A lone tryptophan sat in a helix of the binding site on the target, a putative homoprotocatechuate degradative operon repressor from Burkholderia gladioli. The starting design was a minibinder of 71 residues.

Target sequence: MLAPIRSILNEFSLTEQQWRIISVLAHDDADGLGPGQIAKQCCILHPSLTGILRRLERDGVITREISNIDSRRQLIQLTARGRRLFLMISDRMEVRYRLIEEVYGRENLQNVFAALHGLKG

Starting binder sequence: EEAFFRVAKRMLSEEQYQLFKFYYRDFKWIRNRRGPYSEKEIQIQFALYFFIDELGDEELFKRFIREFINA

Structure prediction before any mutation:
């Protein structure tokens, strides 16, 4: 059975590794990340990363720029389409999170929260 | 603060722990958009999602919560 995150990603035709890259770039508030930083933060081997980045670029999800300081360095950023995709998937994930809370949660979560507040207070 | 990650690391395989950390960042960002949740509330909500929904293991969730509260 597919894990629920992967099920959501399949609705958008994304792999988990593609999502890791999109998510890391969306949470980066700087001018982008180099491929080495992406590989490290996403736990993706460099040989795999090259093909994944080409596909994301071809699909208009990321852009690459050559660093002004070092022409061998690339900076990778989300496009506007990539950011919209991130937000749509995040909204879909939030719907799932609320459903799980409702199905599991009413009495069980209240008991846990009460225990935490009472125990710590 | 660090008890959340310490207990998770102890209870999960290395691969599961890496996913735990990665998915927690997304979850926290999403939840902070919706209103004022405390860090502990977010952590409990995420543990529910991760152990129950992603892993399908309610008993592991209960153990995590017990250890987290007592940490």
């Amino acid at each position: 059975m597919l894990a629920p995150i992967r099920s959501i990603l399949n609705e958008f035709s994304l792999t988990e590794q593609q999502w890791r890259i999109i998510s890391v770039l969306a949470h980066d508030d700087a001018d982008g990340l180099g491929p080495g930083q992406i590989a490290k933060q996403c736990c993706i081997l460099h040989p795999s990363l090259t093909g994944i980045l080409r596909r994301l670029e071809r699909d208009g999800v990321i852009t690459r720029e050559i660093s002004n300081i070092d022409s061998r360095r690339q900076l990778i950023q989300l496009t506007a389409r990539g950011r919209r995709l991130f937000l749509m998937i995040s909204d879909r994930m939030e719907v799932r999170y609320r459903l799980i809370e409702e199905v599991y949660g009413r009495e069980n979560l209240q008991n846990v929260f009460a225990a935490l507040h009472g125990l710590k207070g | 603060e660090e008890a959340f990650f310490r207990v998770a690391k102890r209870m999960l395989s290395e691969e599961q722990y890496q996913l735990f950390k990665f998915y927690y960042r997304d979850f926290k960002w999403i939840r902070n958009r919706r209103g004022p949740y405390s860090e502990k509330e977010i952590q409990i909500q995420f543990a529910l999602y991760f152990f129950i929904d992603e892993l399908g293991d309610e008993e592991l969730f209960k153990r995590f919560i017990r250890e987290f509260i007592n940490a």

All structures and binding effects described here were predicted by computation, and none was measured at the bench. Each variant was built from the template, meaning the best design so far, and compared with it.

## Variant 1: L19→D, R25→Q

In binder helix 2, L19 grazed target E16 and R20, while R25 rested against target H27. With both edited, the design ranked about level with the template, which was kept. D19 formed a salt bridge with R20 but lay near the negative E16, so attraction and repulsion may have cancelled. Q25 only brushed H27.

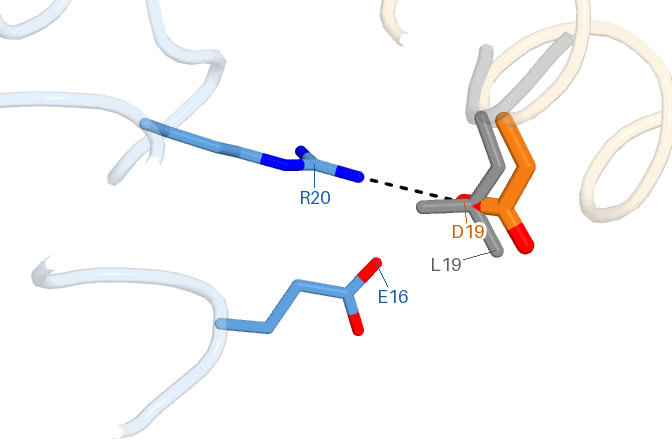
L19→D beside target E16 and R20, with the old side chain gray, the new one orange and target residues blue. Only one of the repeated predictions is pictured each time, with dashes for its possible hydrogen bonds; some don't hold up in repeat predictions, and the text doesn't count them.

## Variant 2: F27→Y, R31→M

Binder F27 lay against target Y97, and R31 formed a salt bridge with target E101. The edits left predicted stability essentially unchanged and were not adopted. Y27 kept the aromatic contact while M31 scarcely reached E101, suggesting that this salt bridge was dispensable.

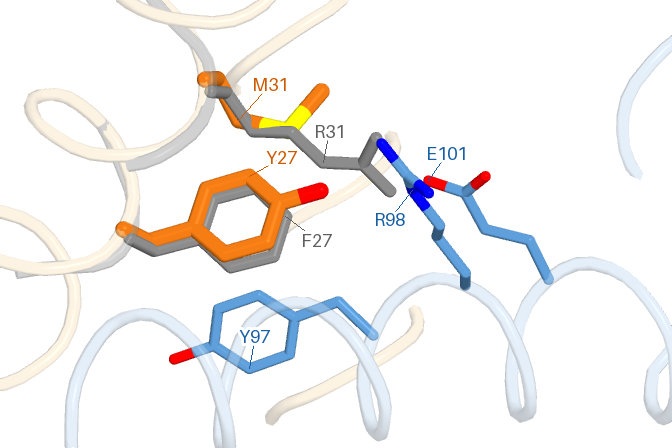
F27→Y and R31→M with target Y97, R98 and E101.

## Variant 3: I30→H, E58→L

Binder I30 nestled among target S90, M93, E94 and Y97, and E58 in helix 4 touched target Y104. The variant ranked far lower and was dropped. H30 hydrogen-bonded to E94 but lost M93, L58 made no lasting contact, and binder D26 lost its bonds to target W19 and S23. A polar ring may have fitted poorly at position 30, though either edit could have been responsible.

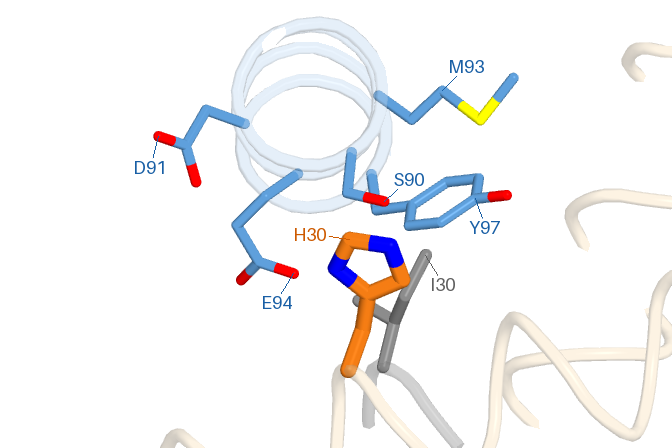
I30→H among target S90, D91, M93, E94 and Y97.

## Variant 4: E41→Q

E41 in binder helix 3 leaned on target F113. Removing its charge made little difference to the ranking, and the template stood. Q41 leaned on the same ring, so the contact probably depended more on shape than on charge.

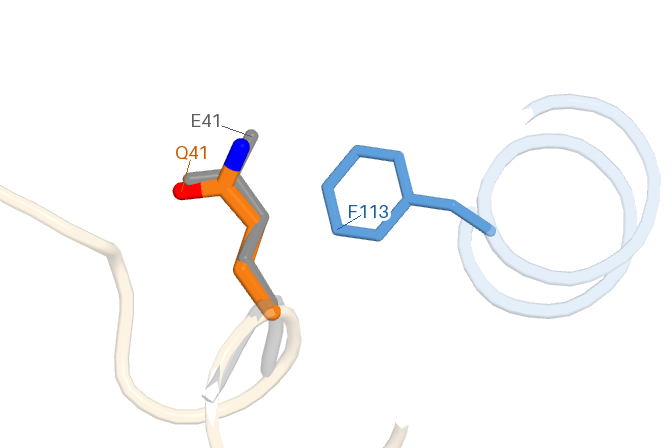
E41→Q next to target F113.

## Variant 5: F22→Y, D26→T

Binder F22 sat against target R20, S23 and V24, while D26 hydrogen-bonded to the target's tryptophan, W19, and to S23 and H27. This pair ranked far below the template and was discarded. The binder could not be placed reliably, leaving no contacts to interpret. The added hydroxyl may have crowded position 22, or threonine may have failed to sustain the polar network.

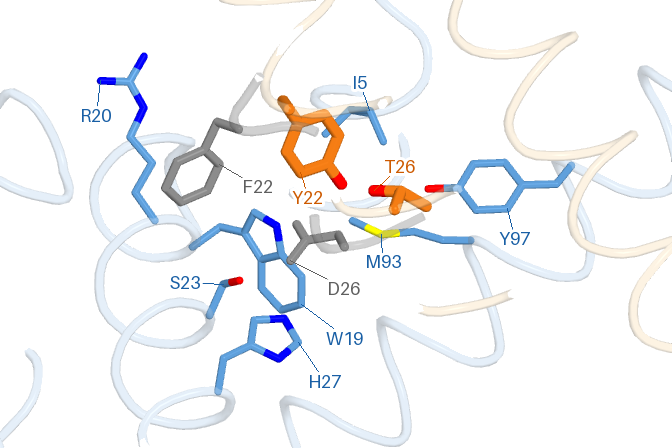
F22→Y and D26→T laid onto the template's pose, near target W19, R20, S23 and H27.

## Variant 6: L48→Q, I52→K

Binder L48 covered target I100, Y104 and L109, and I52 just reached Y104. The edits were predicted to destabilize the complex and were left behind. Q48 retained only L109, while K52 lay along Y104. Polar side chains likely made poorer partners for this hydrophobic patch.

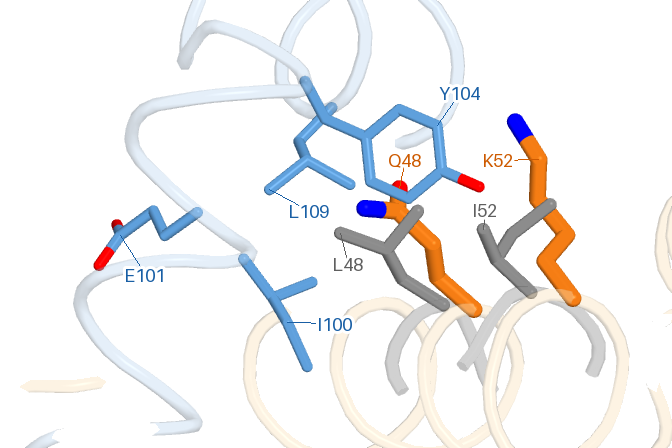
L48→Q and I52→K with target I100, E101, Y104 and L109.

## Variant 7: I44→V

I44 in binder helix 3 contacted target V112, F113 and L116. Shortening it by one carbon was predicted to stabilize the complex, and this variant became the template. V44 had no persistent target contact in this model, so the contacts did not explain the gain.

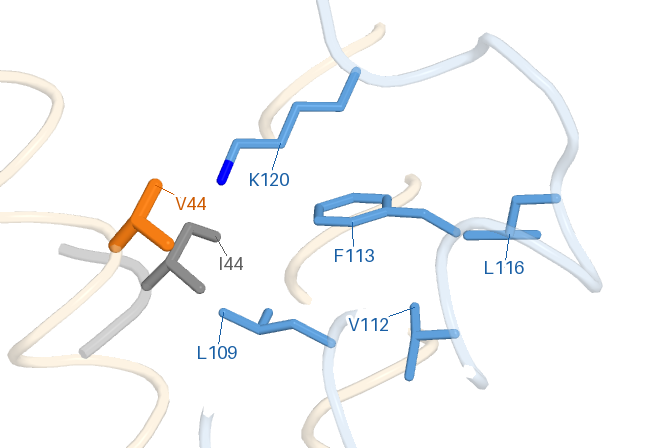
I44→V near target L109, V112, F113 and L116.

## Variant 8: I69→M

In the new template, I69 of binder helix 4 rested on target L119. Methionine ranked lower, so isoleucine stayed. M69 merely skimmed target L116, and its flexible chain may have held the hydrophobic surface less steadily than the branched one.

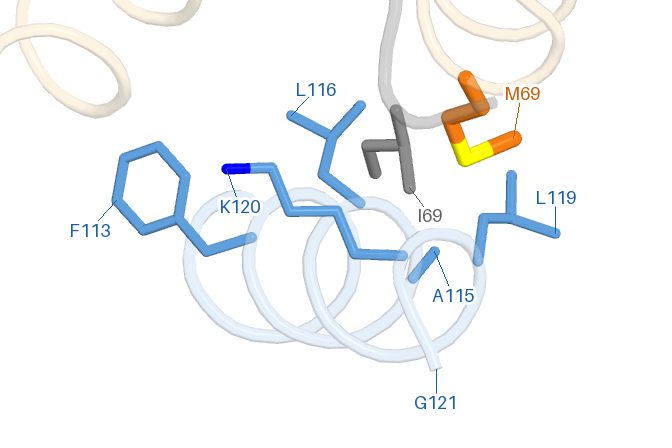
I69→M near target A115, L116 and L119.

## Variant 9: F22→Y, R25→L

Binder F22 still met target R20, S23 and V24, and R25 met target H27. The pair was predicted to destabilize the complex severely and was rejected. No dependable binding geometry emerged. F22→Y was shared with variant 5, making the hydroxyl the natural suspect, although it was never tested alone.

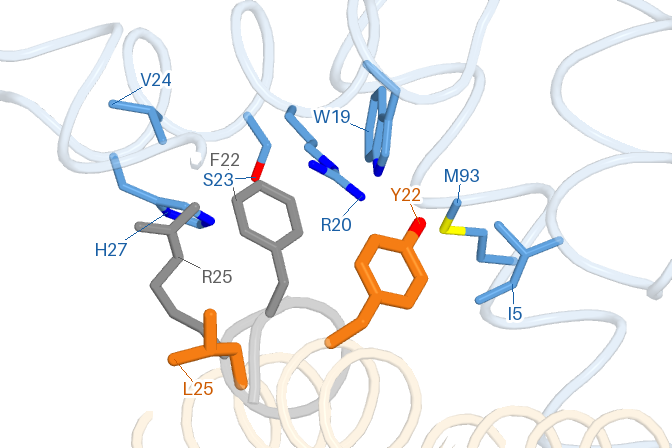
F22→Y and R25→L laid onto the template's pose, near target R20, S23, V24 and H27.

## Variant 10: E54→D, K62→F

Binder E54 touched target I5 and hydrogen-bonded to its backbone, whereas K62 had no regular partner. The variant ranked lower and was not kept. D54 contacted target M1 and L2 and bonded to the backbone of L2 and A3, while F62 reached target N108 and V112. Binder Y23 traded I5 for L2, and F22 lost target S23, so the new contacts may not have repaid those displaced.

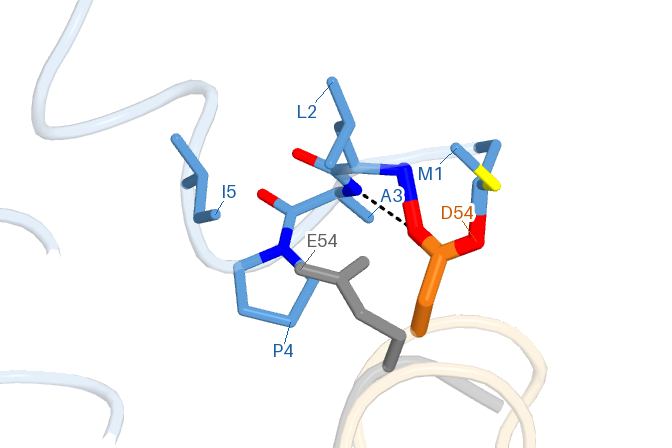
E54→D beside target M1, L2, A3, P4 and I5.

## Variant 11: D53→W

Binder D53 fitted against target P4 and I100 and formed a salt bridge with target R96. Tryptophan ranked far lower, leaving the template in place. Of those partners W53 kept only I100, although binder Q45 gained a hydrogen bond to target E101. The lost charge pair and the added bulk were both plausible causes.

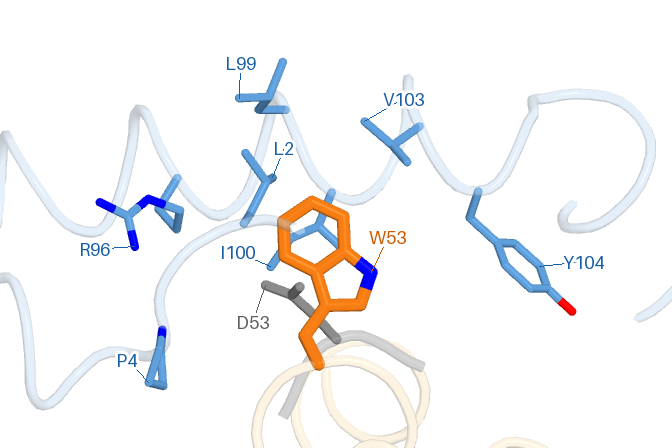
D53→W with target P4, R96, I100 and their neighbours.

## Variant 12: I30→S

Binder I30 now touched target S90, E94 and Y97. Serine was predicted to destabilize the complex and was set aside. S30 hydrogen-bonded to E94 but gave up the packing. As with histidine earlier, a bond to E94 seemed a poor substitute for a well-fitted nonpolar side chain.

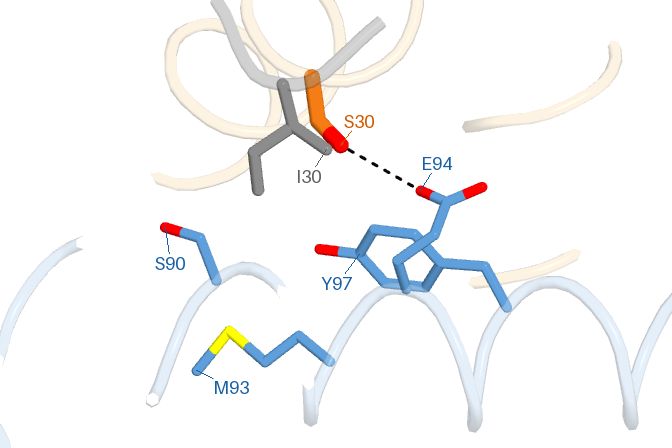
I30→S among target S90, M93, E94 and Y97.

## Variant 13: R34→E

Binder R34 formed salt bridges with target D91 and E94 while lying near the positive target R98. The ranking hardly moved on charge reversal, and R34 was retained. E34 paired with R98 but sat against E94, which gained a salt bridge to binder R33. This mixed patch apparently accommodated either sign.

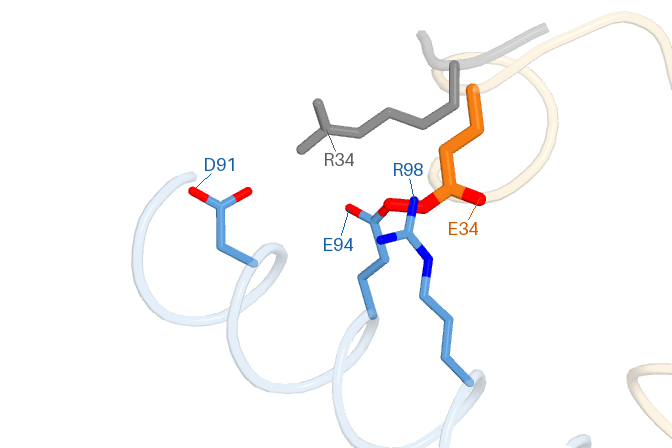
R34→E with target D91, E94 and R98.

## Variant 14: Y49→E, I52→M

Binder Y49 lay against target I5 and Y97, and I52 against target Y104. A large destabilization was predicted, and neither edit was taken forward. The binder's placement was too uncertain to yield contacts. Putting a carboxylate where a ring had met nonpolar surface was a likely cause, but M52 could have contributed.

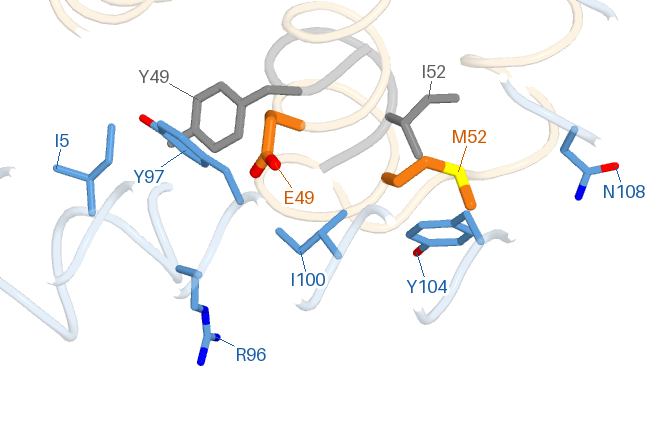
Y49→E and I52→M laid onto the template's pose, near target I5, Y97, I100 and Y104.

## Variant 15: D26→H, Y49→F

Binder D26 hydrogen-bonded to target W19, S23 and H27, and Y49 touched target I5 and Y97. The variant ranked higher, and both edits entered the template. H26 settled against target W19, F86 and S90 and hydrogen-bonded to S90, while F49 preserved the tyrosine's contacts. Histidine may have helped by combining ring packing with polarity, though its share could not be separated from that of F49.

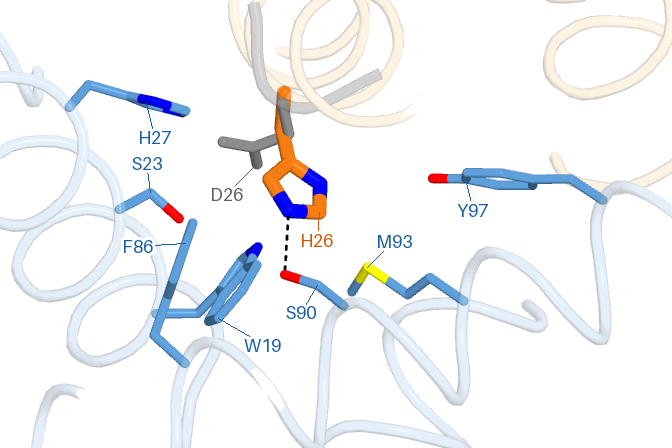
D26→H with target W19, S23, H27, F86 and S90.

## Variant 16: L19→Q, F68→W

Binder L19 lightly touched target E16 and R20, and F68 rested on target L116. Together the edits were predicted to stabilize the complex, and both were carried forward. Q19 brushed target R6, E16 and R20, and W68 stayed on L116. Binder Y23 gained packing against E16, while V44 lost a contact it had by then made with L116. Neutral glutamine may have suited its charged surroundings, or the larger ring may have covered L116 better, but the contacts did not settle which.

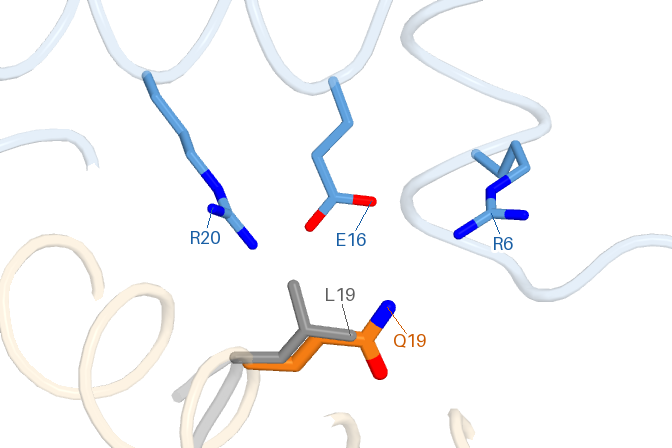
L19→Q near target R6, E16 and R20.

## The resulting design

Variant 16 was the best overall and ranked far higher than the starting binder, with a confidently predicted interface. It carried L19→Q, D26→H, I44→V, Y49→F and F68→W.

Final binder sequence: EEAFFRVAKRMLSEEQYQQFKFYYRHFKWIRNRRGPYSEKEIQVQFALFFFIDELGDEELFKRFIREWINA

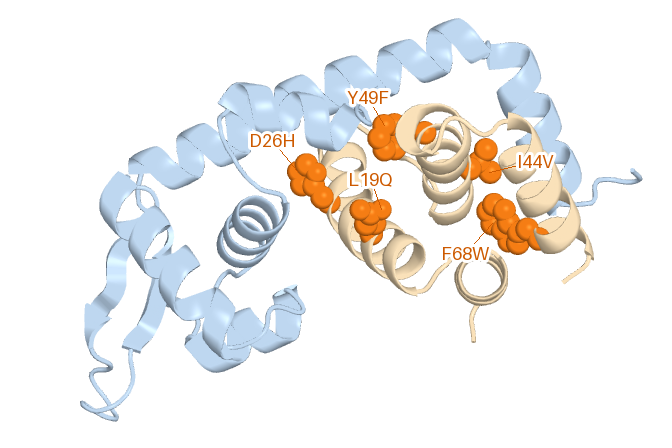
The final complex, with the target pale blue, the binder pale orange and side chains changed from the start shown as orange spheres.

On binder helix 2, the predictions favored phenylalanine at 22 against target R20, S23 and V24, histidine at 26 beside target W19, and isoleucine at 30 against target Y97. On helix 3, they favored valine over isoleucine at 44, nonpolar residues at 48 and 52 by target Y104, and an aromatic ring at 49. Acidic side chains were favored at 53, opposite target R96, and at 54, where glutamate reached the backbone of target I5. On helix 4, W68 and I69 supplied hydrophobic cover for target L116. Among these preferences, only those at 30, 44, 53 and 69 rested on single edits.

Charge appeared negotiable at binder positions 31, 34 and 41. The predictions argued against serine at 30, tryptophan at 53 and methionine at 69, and, on the less direct evidence of paired edits, against tyrosine at 22 and polar or charged replacements for the hydrophobic side chains at 48, 49 and 52.